# Reading a Nanobody Interface, One Mutation at a Time

Target, a bacterial GNAT-family N-acetyltransferase: MKHKGTVLLETDRLILRKFEYTDSIDMFKNWGSDDKVTKYLSWQTHRDIKDSEEILNLWISKYEDISDYNWVIELKDIKEAIGNISIVKLEDANEACEIGYCISSQYWNKGITTEAFKAIIKYLFEEVGMNRICAKHDIDNVASGKVMQKCGMTYEGTLREVQIRNNRYSSLAVYSILKREWKN

Starting nanobody, the first reference: DVQLVESGGGLVNPGGSLRLSCAASGRDIYYYSHGWFRQAPGKEREFVVAIQPLSNGPDAVSLEGRFTISRDNAKNTVYLQINSLRPEDTAVYYCASEIPSMFGRLNDPDEYDYWGQGTLVTVSS

Backbone model:
Amino acid sequence: MKHKGTVLLETDRLILRKFEYTDSIDMFKNWGSDDKVTKYLSWQTHRDIKDSEEILNLWISKYEDISDYNWVIELKDIKEAIGNISIVKLEDANEACEIGYCISSQYWNKGITTEAFKAIIKYLFEEVGMNRICAKHDIDNVASGKVMQKCGMTYEGTLREVQIRNNRYSSLAVYSILKREWKN
Amino acid sequence: DVQLVESGGGLVNPGGSLRLSCAASGRDIYYYSHGWFRQAPGKEREFVVAIQPLSNGPDAVSLEGRFTISRDNAKNTVYLQINSLRPEDTAVYYCASEIPSMFGRLNDPDEYDYWGQGTLVTVSS
Repeated sequence: MKHKGTVLLETDRLILRKFEYTDSIDMFKNWGSDDKVTKYLSWQTHRDIKDSEEILNLWISKYEDISDYNWVIELKDIKEAIGNISIVKLEDANEACEIGYCISSQYWNKGITTEAFKAIIKYLFEEVGMNRICAKHDIDNVASGKVMQKCGMTYEGTLREVQIRNNRYSSLAVYSILKREWKN
Repeated sequence: DVQLVESGGGLVNPGGSLRLSCAASGRDIYYYSHGWFRQAPGKEREFVVAIQPLSNGPDAVSLEGRFTISRDNAKNTVYLQINSLRPEDTAVYYCASEIPSMFGRLNDPDEYDYWGQGTLVTVSS
């Protein structure tokens, strides 16, 4: 396994690329200011564009690390950033990682997240050399689980009350895919 | 990069209160996740309380009402208020911070890359 970072990837509808500072405009407009999108995330809904600008400034600063993987999802037809997909946890000793994603609520149920995730899975298995890719979702976030199923991932179980969020315990469903299961 | 320095530890009587400070430099802490952890002698490091980016209140606690986290953005400082101190609260208290990710667990110490040196709190028995 060898880290190669956030490289440009292209699909039929999407460009997956590094964030740029100017993506703050689309981030705030399309998903960062939307409570429906941020409901299950580890950060609060952006109140103004400055929140998006400062968060992106922090994320862009991480690209100096070749082990940082954080793609903006750009929709080709409108040339706008509509979400992001990233590695949220690395386990290099086990050649494993966890993926997280979100997109604008306008583009839910259109196969876009699945398209992005499949491209990331391909890159991580074929170019980086991961053996295991996992994703987790709050058990109340059924839509996120459907994306994982459409990517051919296997349900492994539910981590009962594993995190504390908004002063409440939450449970996470776990999905994974192994390199030997990947068929392109 | 952010650097964190804890202060405010010391010897206190049972039933007292103490406020710990975590002074940050380098970055605006409003846009970071922050957590407090503690480690008693011979014990594992344990989660106390955390706050998310862009939040004004605690977002994760250990379900004990004696511990409160807050921020003063003008001073770039995070605080831990400990009330009704008990001898079992004797520990080194650590401030931790992390650049927000989408699905980080606030109560998991492995999610935090930036740590202070710790400040010792001793509650007399």

Residues are numbered sequentially along each chain shown, so the nanobody numbers follow no antibody scheme. Everything here about structure or binding is a computed prediction; nothing was measured.

Where does the starting nanobody sit? On the target, a loop (L41 to R47) runs beside a helix carrying D51, E54, I55, L58 and K62. Nearby strands offer K89, G100 and Y101, and a further stretch runs from V162 to N167. The binder's CDR1 tyrosines, Y30, Y31 and Y32, reach R47 and the helix. In CDR2, Q52 and L54 meet the loop. In CDR3, I99 and P100 meet the helix, M102 and F103 lie against the loop and strands, and D108 forms a salt bridge with the target's K89.

Each variant below is compared with the reference, the best design so far.

## Y32F, L54D, I99L, S101T

In the reference, binder Y32 packs against the target's L58, L54 against Q44, H46 and D51, and I99 against L58 and K62. S101 only grazes the target. Does this set of mutations reduce the binder's affinity for the target?

Prediction: Yes, it reduces it, by a large margin. The model finds no reliable pose, so there are no new contacts to read. One likely problem is L54D, which puts a negative charge where leucine sat beside the target's own acidic D51.

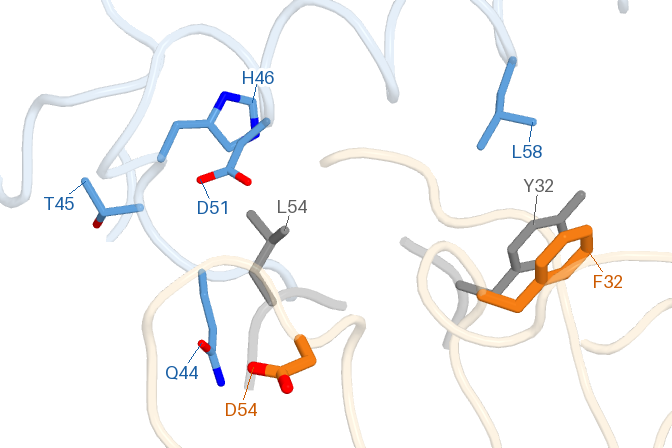
L54D and Y32F in the binder, with target residues Q44, T45, H46, D51 and L58; old side chains are gray, new ones orange, the target's blue. These views use one predicted model apiece and draw its polar contacts as dashes; the description keeps to bonds found in a majority of the models.

## P53A, G104A

Binder P53 packs against the target's W43, while the backbone of G104 hydrogen-bonds to S42. In which direction does this pair push binding?

Prediction: Upward. A53 now shares a backbone-to-backbone hydrogen bond with the target's Q44, though A104 loses its bond to S42. Nearby, Y30 packs on R47, Q52 on Q44 and L54 on I55. The added contacts probably outweigh the lost one, but the two mutations can't be credited separately. Both carry forward into the new reference.

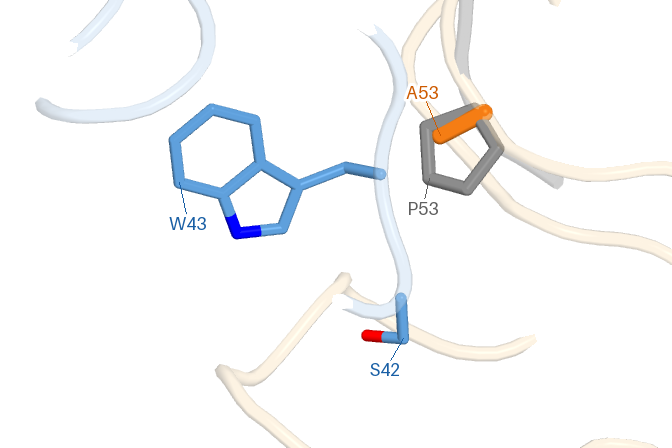
P53A in the binder, with target residues S42 and W43.

## Y31R, S101H, R105K, D108P

Binder Y31 packs on the target's D51 and E54. The S101 backbone hydrogen-bonds to S42, R105 packs on Q163 with K89's like charge close by, and D108 holds its salt bridge with K89. Claim: this variant and the reference bind the target about equally. True or false?

Prediction: False; the variant binds far worse. R31 does gain a salt bridge with D51, but the whole pose shifts. H101 and K105 make only glancing contact, and P108 makes none that lasts. A likely factor is that proline has no charge with which to hold K89. The reference stands.

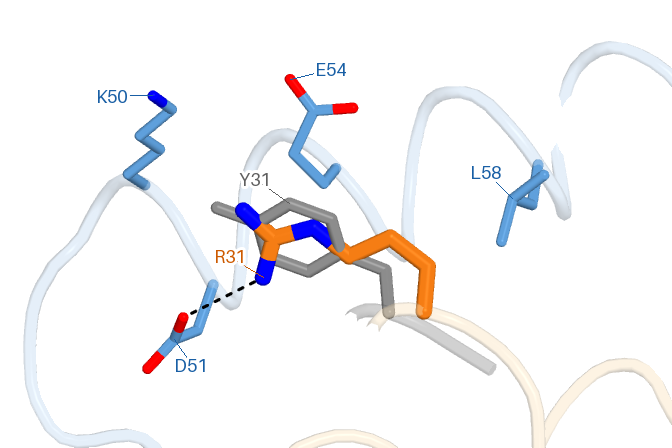
Y31R in the binder, with target residues K50, D51, E54 and L58.

## A53Q, L54Y, N107W, E111W

A53 has its backbone bond with the target's Q44, and L54 packs on Q44, H46, D51 and I55. The N107 side chain hydrogen-bonds to the backbone of V162 and packs on I164; E111 has no steady contact. Should we prioritize this set when choosing which binders to make?

Prediction: No, deprioritize it; binding falls steeply. Again no trustworthy pose emerges. Perhaps the much larger side chains, tryptophan at 107 among them, do not fit where small or medium ones sat, but no contacts are available to test that idea.

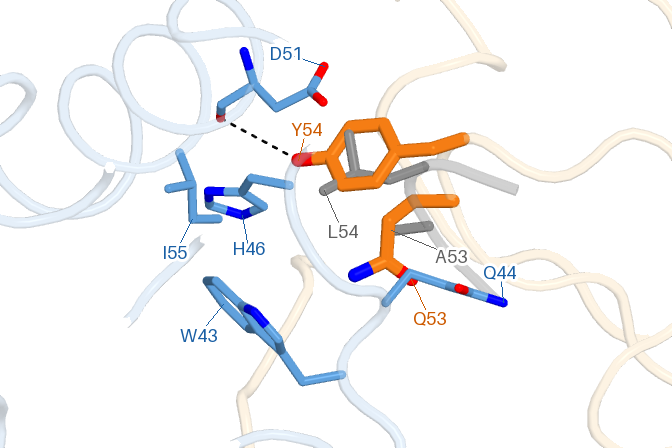
L54Y and A53Q in the binder, with target residues W43, Q44, H46, D51 and I55.

## Y31E, A53L, P100V, M102Q

Y31 lies on the target's D51 and E54, and A53 bonds to Q44. P100 packs on W43 and I55, with a backbone hydrogen bond to W59. M102 shares backbone bonding with S42 and packs on N84, I85, G100, Y101 and C102. Is binding lost with these four?

Prediction: Yes, binding declines, and severely. The model can't place the complex with confidence. Y31E is a plausible contributor, since it brings a negative charge up to two acidic target residues.

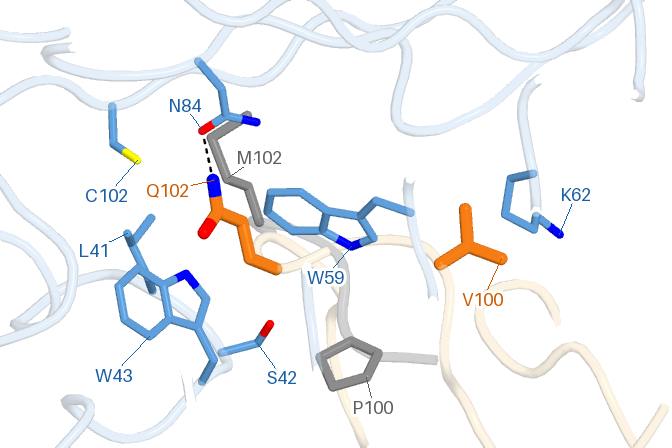
M102Q and P100V in the binder, with target residues L41, S42, W43, W59, K62, N84 and C102.

## Y30R, I99E, M102P, F103R

Y30 hydrogen-bonds to and packs on the target's R47, and I99 packs on L58 and K62. M102 bonds to S42 and packs on the strands; F103 packs on L41 and G100. Say we engineered all four into the binder. Gain, loss, or no real change in binding?

Prediction: Loss, and a large one. New charge pairs do form, E99 with the target's K62 and R103 with E98. But R30 sits near K50, a like charge, P102 touches only V88, and D108 lets go of K89. The new pairs probably don't repay the lost salt bridge and F103's lost aromatic packing.

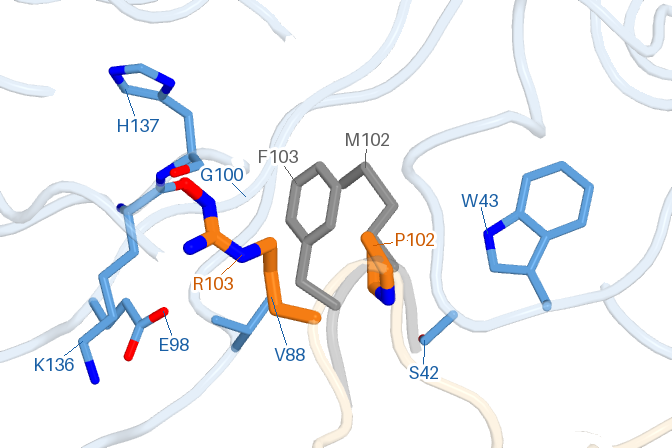
M102P and F103R in the binder, with target residues S42, W43, V88, E98, G100, K136 and H137.

## P100W, D108S

P100 packs on the target's W43 and I55 and bonds through its backbone to W59; D108 pairs with K89. Does this double mutation reduce affinity?

Prediction: Yes, it reduces it plainly. W100 covers more of the target, reaching W43, I55, L58 and W59, but the backbone bond is gone. S108 has no steady contact, as expected of an uncharged residue facing a lysine. The extra aromatic surface apparently doesn't compensate, though the two mutations can't be separated.

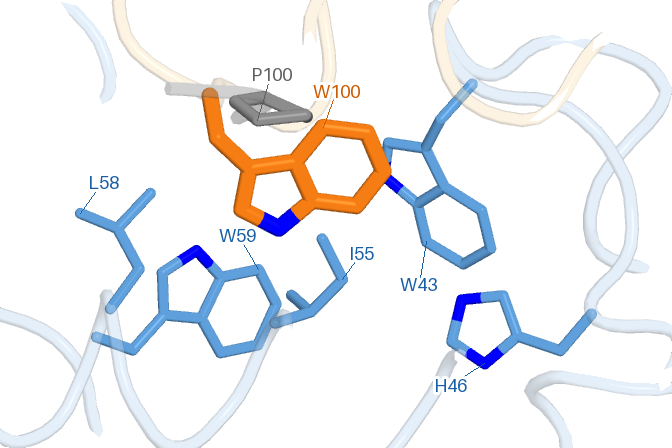
P100W in the binder, with target residues W43, H46, I55, L58 and W59.

## P100R, D108L

The same two binder positions, now with different replacements: P100 on the target's W43, I55 and W59, and D108 on K89. Which way does binding move?

Prediction: Downward, plainly. R100 leaves the tryptophans and lies against K62, while L108 merely brushes V162. R105 gains a salt bridge with E98, yet I99 loses L58. Likely reasons are charge-based: arginine meets a lysine, and leucine can't pair with K89.

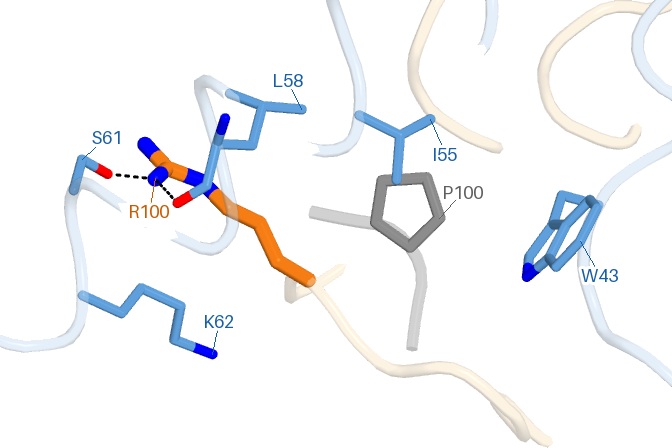
P100R in the binder, with target residues W43, I55, L58, S61 and K62.

## Y32R, S33R, E98I, S101A

Y32 packs on the target's L58, S33 grazes S42, E98 touches nothing steadily, and the S101 backbone bonds to S42. True or false: this variant binds about as well as the reference?

Prediction: False; it binds far worse. A101 keeps the backbone bond and I98 changes no contact. R32, however, hardly meets L58, and both Y30's hold on R47 and Q52's bond to Q44 disappear. A charged arginine is probably a poor partner for a nonpolar leucine.

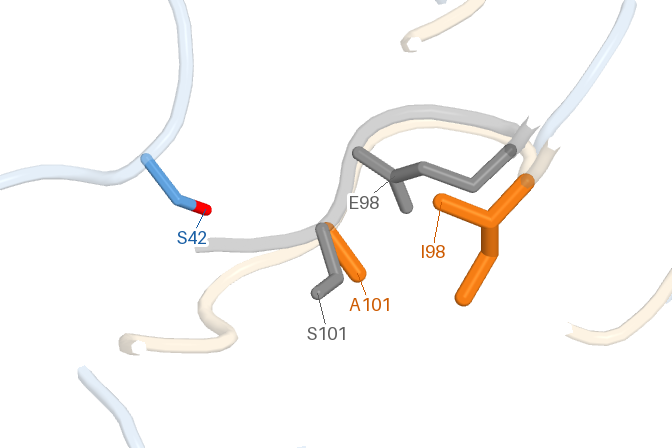
S101A and E98I in the binder, with target residue S42.

## Y30R, Q52R, S101R, E111D

Y30 holds the target's R47, Q52 hydrogen-bonds to Q44 and the backbone of S42, S101 bonds to S42 through its backbone, and E111 is idle. Is this set worth prioritizing?

Prediction: No particular reason; binding is about unchanged. R30 has no steady contact. R52 packs on S42 and W43 and bonds to the backbone of L41, but sits near R165. R101 keeps its backbone bond, and D111 gains a salt bridge with K89. L54 loses Q44 and I55. Gains and losses seem to cancel, and the reference stays.

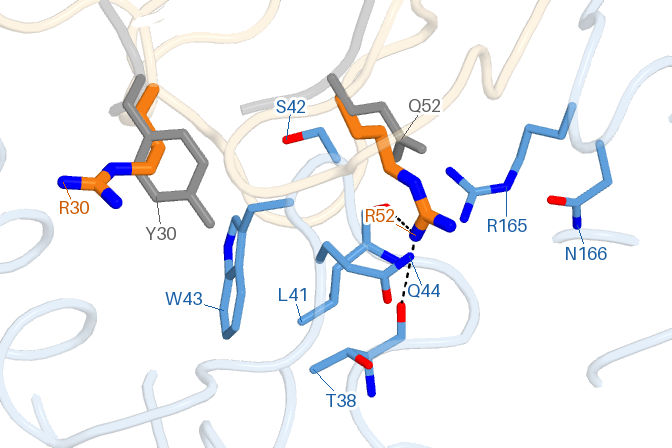
Q52R and Y30R in the binder, with target residues T38, L41, S42, W43, Q44, R165 and N166.

## P100I, S101L

P100 contacts the target's W43, I55 and W59; the S101 backbone bonds to S42. Is binding lost when both change?

Prediction: Yes, binding declines plainly. I100 keeps every one of proline's contacts. L101, though, loses the bond to S42 and only skims its surroundings, and neighboring I99 lets go of L58 and K62. Leucine's extra bulk at 101 may disturb this stretch.

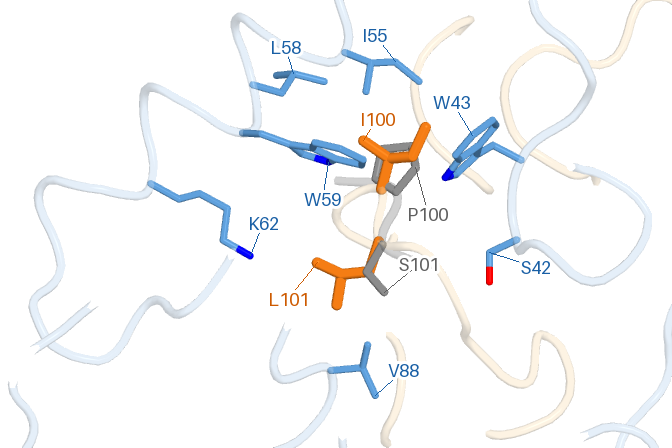
P100I and S101L in the binder, with target residues S42, W43, I55, L58, W59, K62 and V88.

## A53L, S101T, F103Y, R105K

A53 bonds to the target's Q44, S101 to S42. F103 packs on L41 and G100, and R105 on Q163. Suppose we build in all four. Gain, loss, or no real change?

Prediction: Loss, a large one. T101 keeps its bond, and Y103 keeps its packing while adding a hydrogen bond to the backbone of Y101. L53 trades its backbone bond for packing on W43 and I55, and K105 ends up near K136, a like charge. L54, P100 and N107 each lose a contact. Perhaps the larger L53 crowds its neighbors.

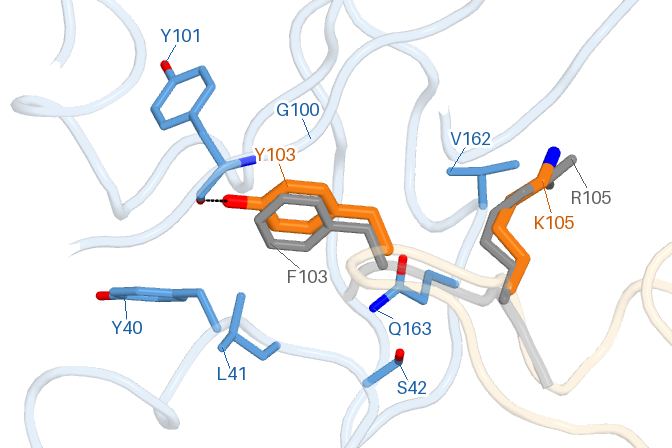
F103Y and R105K in the binder, with target residues Y40, L41, S42, G100, Y101, V162 and Q163.

## R27Y, Y31L, S33T, P100L

R27 and S33 only graze the target, at N57 and S42. Y31 packs on D51 and E54, and P100 on W43 and I55, with its bond to W59. Does this set weaken the binder?

Prediction: Yes, it reduces affinity sharply. L31 keeps E54 but drops D51. L100 adds L58 but loses the bond to W59. Elsewhere, D108 releases K89, and that lost charge pair is a reasonable suspect.

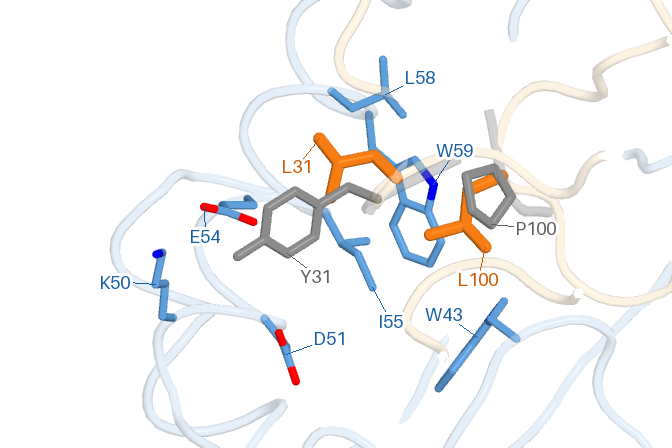
P100L and Y31L in the binder, with target residues W43, K50, D51, E54, I55, L58 and W59.

## R27Q, Y32M, A53T, E111D

R27 brushes the target's N57, Y32 packs on L58, A53 bonds to Q44, and E111 is idle. In which direction does binding go?

Prediction: Nowhere; it stays about put. M32 still packs on L58, consistent with one nonpolar side chain standing in for another. T53 swaps its backbone bond for packing on W43, and D111 pairs with K89, while Y31 loses D51 and L54 loses I55. The reference is kept.

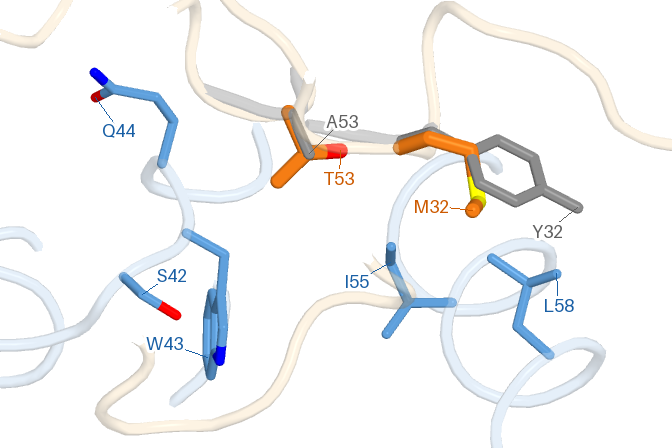
A53T and Y32M in the binder, with target residues S42, W43, Q44, I55 and L58.

## Y30R, H34V, Q52R, M102P

Y30 holds the target's R47, H34 touches nothing steadily, Q52 bonds to Q44 and S42, and M102 bonds to S42 while packing broadly on the strands. Claim: this variant and the reference bind equally well. True or false?

Prediction: False; the variant binds better. The contacts don't clearly explain why. P102 keeps only G100 and Y101, and R30 and R52 sit near R47 and R165, both like charges. On the other side, R52 packs on S42 and W43, S33 hydrogen-bonds to the backbone of S42, and the S101 backbone bonds to W43. No single mutation can take the credit. All four carry forward into the new reference.

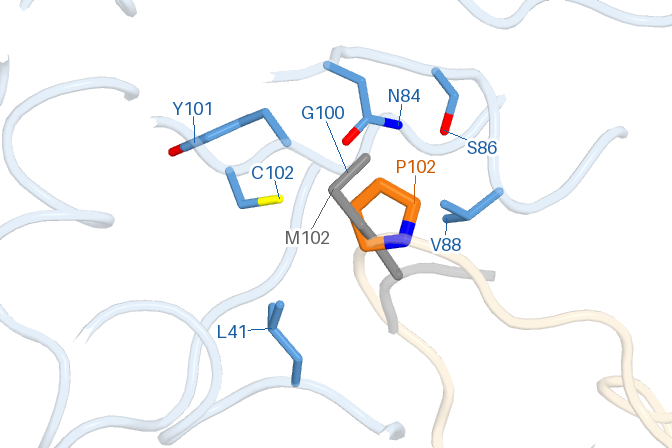
M102P in the binder, with target residues L41, N84, S86, V88, G100, Y101 and C102.

## S55A, F103R

In this new reference, S55 grazes the target's Q44, and F103 packs on K136 and L172. Should this pair be prioritized?

Prediction: No, deprioritize it; binding falls plainly. A55 behaves like S55. R103 gains hydrogen bonds to S42 and V88, but F103's packing is gone, and R105 loses V162 and ends up near K136. Swapping an aromatic ring for a charge probably costs more here than the new bonds return.

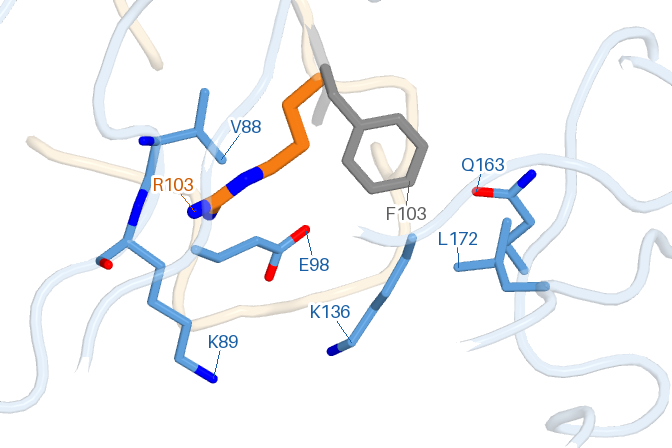
F103R in the binder, with target residues V88, K89, E98, K136, Q163 and L172.

## N56E, A104T, L106N, D110Q

All four binder residues make only passing contact: N56 with the target's R47, A104 with S42 and Q163, L106 with S42, and D110 with K89. Is binding lost when they change?

Prediction: Yes, binding declines plainly, even though hydrogen bonds appear: T104 with S42 and R165, N106 with Q163 and I164, Q110 with K89. E56 has no steady contact. Meanwhile F47 loses I164, and L63 loses N167 and Y169. The new polar contacts probably don't offset that lost packing.

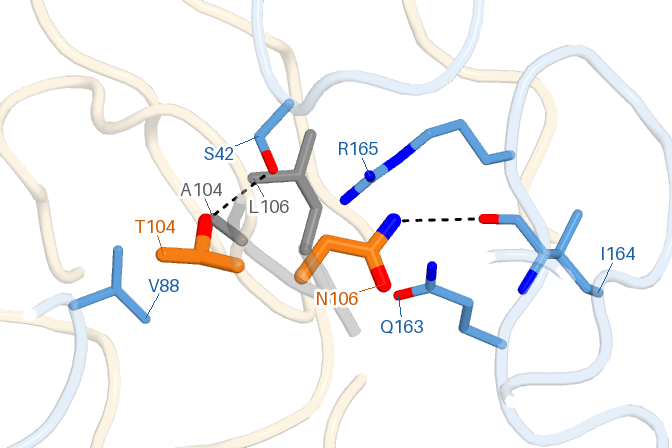
A104T and L106N in the binder, with target residues S42, V88, Q163, I164 and R165.

## The best design

The best design is therefore the reference that combines P53A and G104A with Y30R, H34V, Q52R and M102P. It is predicted to bind far better than the start.

Final nanobody: DVQLVESGGGLVNPGGSLRLSCAASGRDIRYYSVGWFRQAPGKEREFVVAIRALSNGPDAVSLEGRFTISRDNAKNTVYLQINSLRPEDTAVYYCASEIPSPFARLNDPDEYDYWGQGTLVTVSS

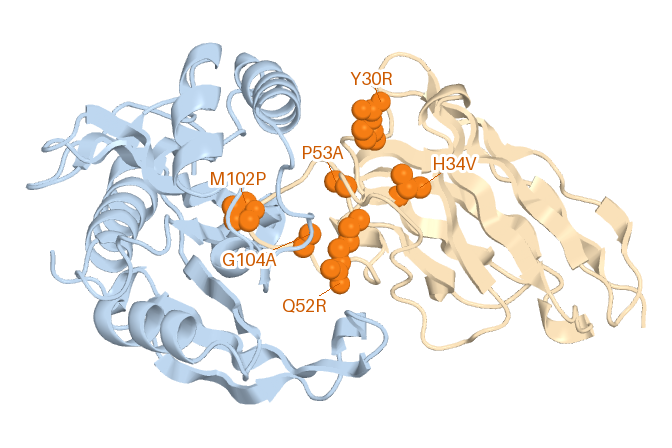
The whole final complex, target pale blue and binder pale orange, with the side chains that differ from the start as orange spheres.

## What this target wants from a binder

These lessons are what the predictions favor, and most come from mutations made together.

Keep an acid at binder position 108, facing the target's K89: proline, serine and leucine there all came with losses. Keep Y31 against D51 and E54, where arginine, glutamate and leucine each appeared in much weaker variants. Keep P100 by W43, I55 and W59. All five replacements accompanied losses, although isoleucine preserved the contacts, so its partner may be to blame.

Keep F103 aromatic and uncharged; arginine fell short twice, and even tyrosine came with a loss. L54 favors a nonpolar side chain of moderate size, and position 32 one that can pack on L58, as methionine does. R105 and N107 serve the V162 to I164 stretch and are best left alone.

Some positions have more room. Position 53 accepts alanine or threonine, while glutamine and leucine there came with large losses. Arginine at 30 and 52 appears in both a neutral and an improved variant, and proline at 102 in the improved one, yet arginine at 30 and proline at 102 also appear in a much weaker one, so their value depends on company.

Avoid acids near D51 and E54, bases near K62, and new hydrogen bonds bought at the expense of packing.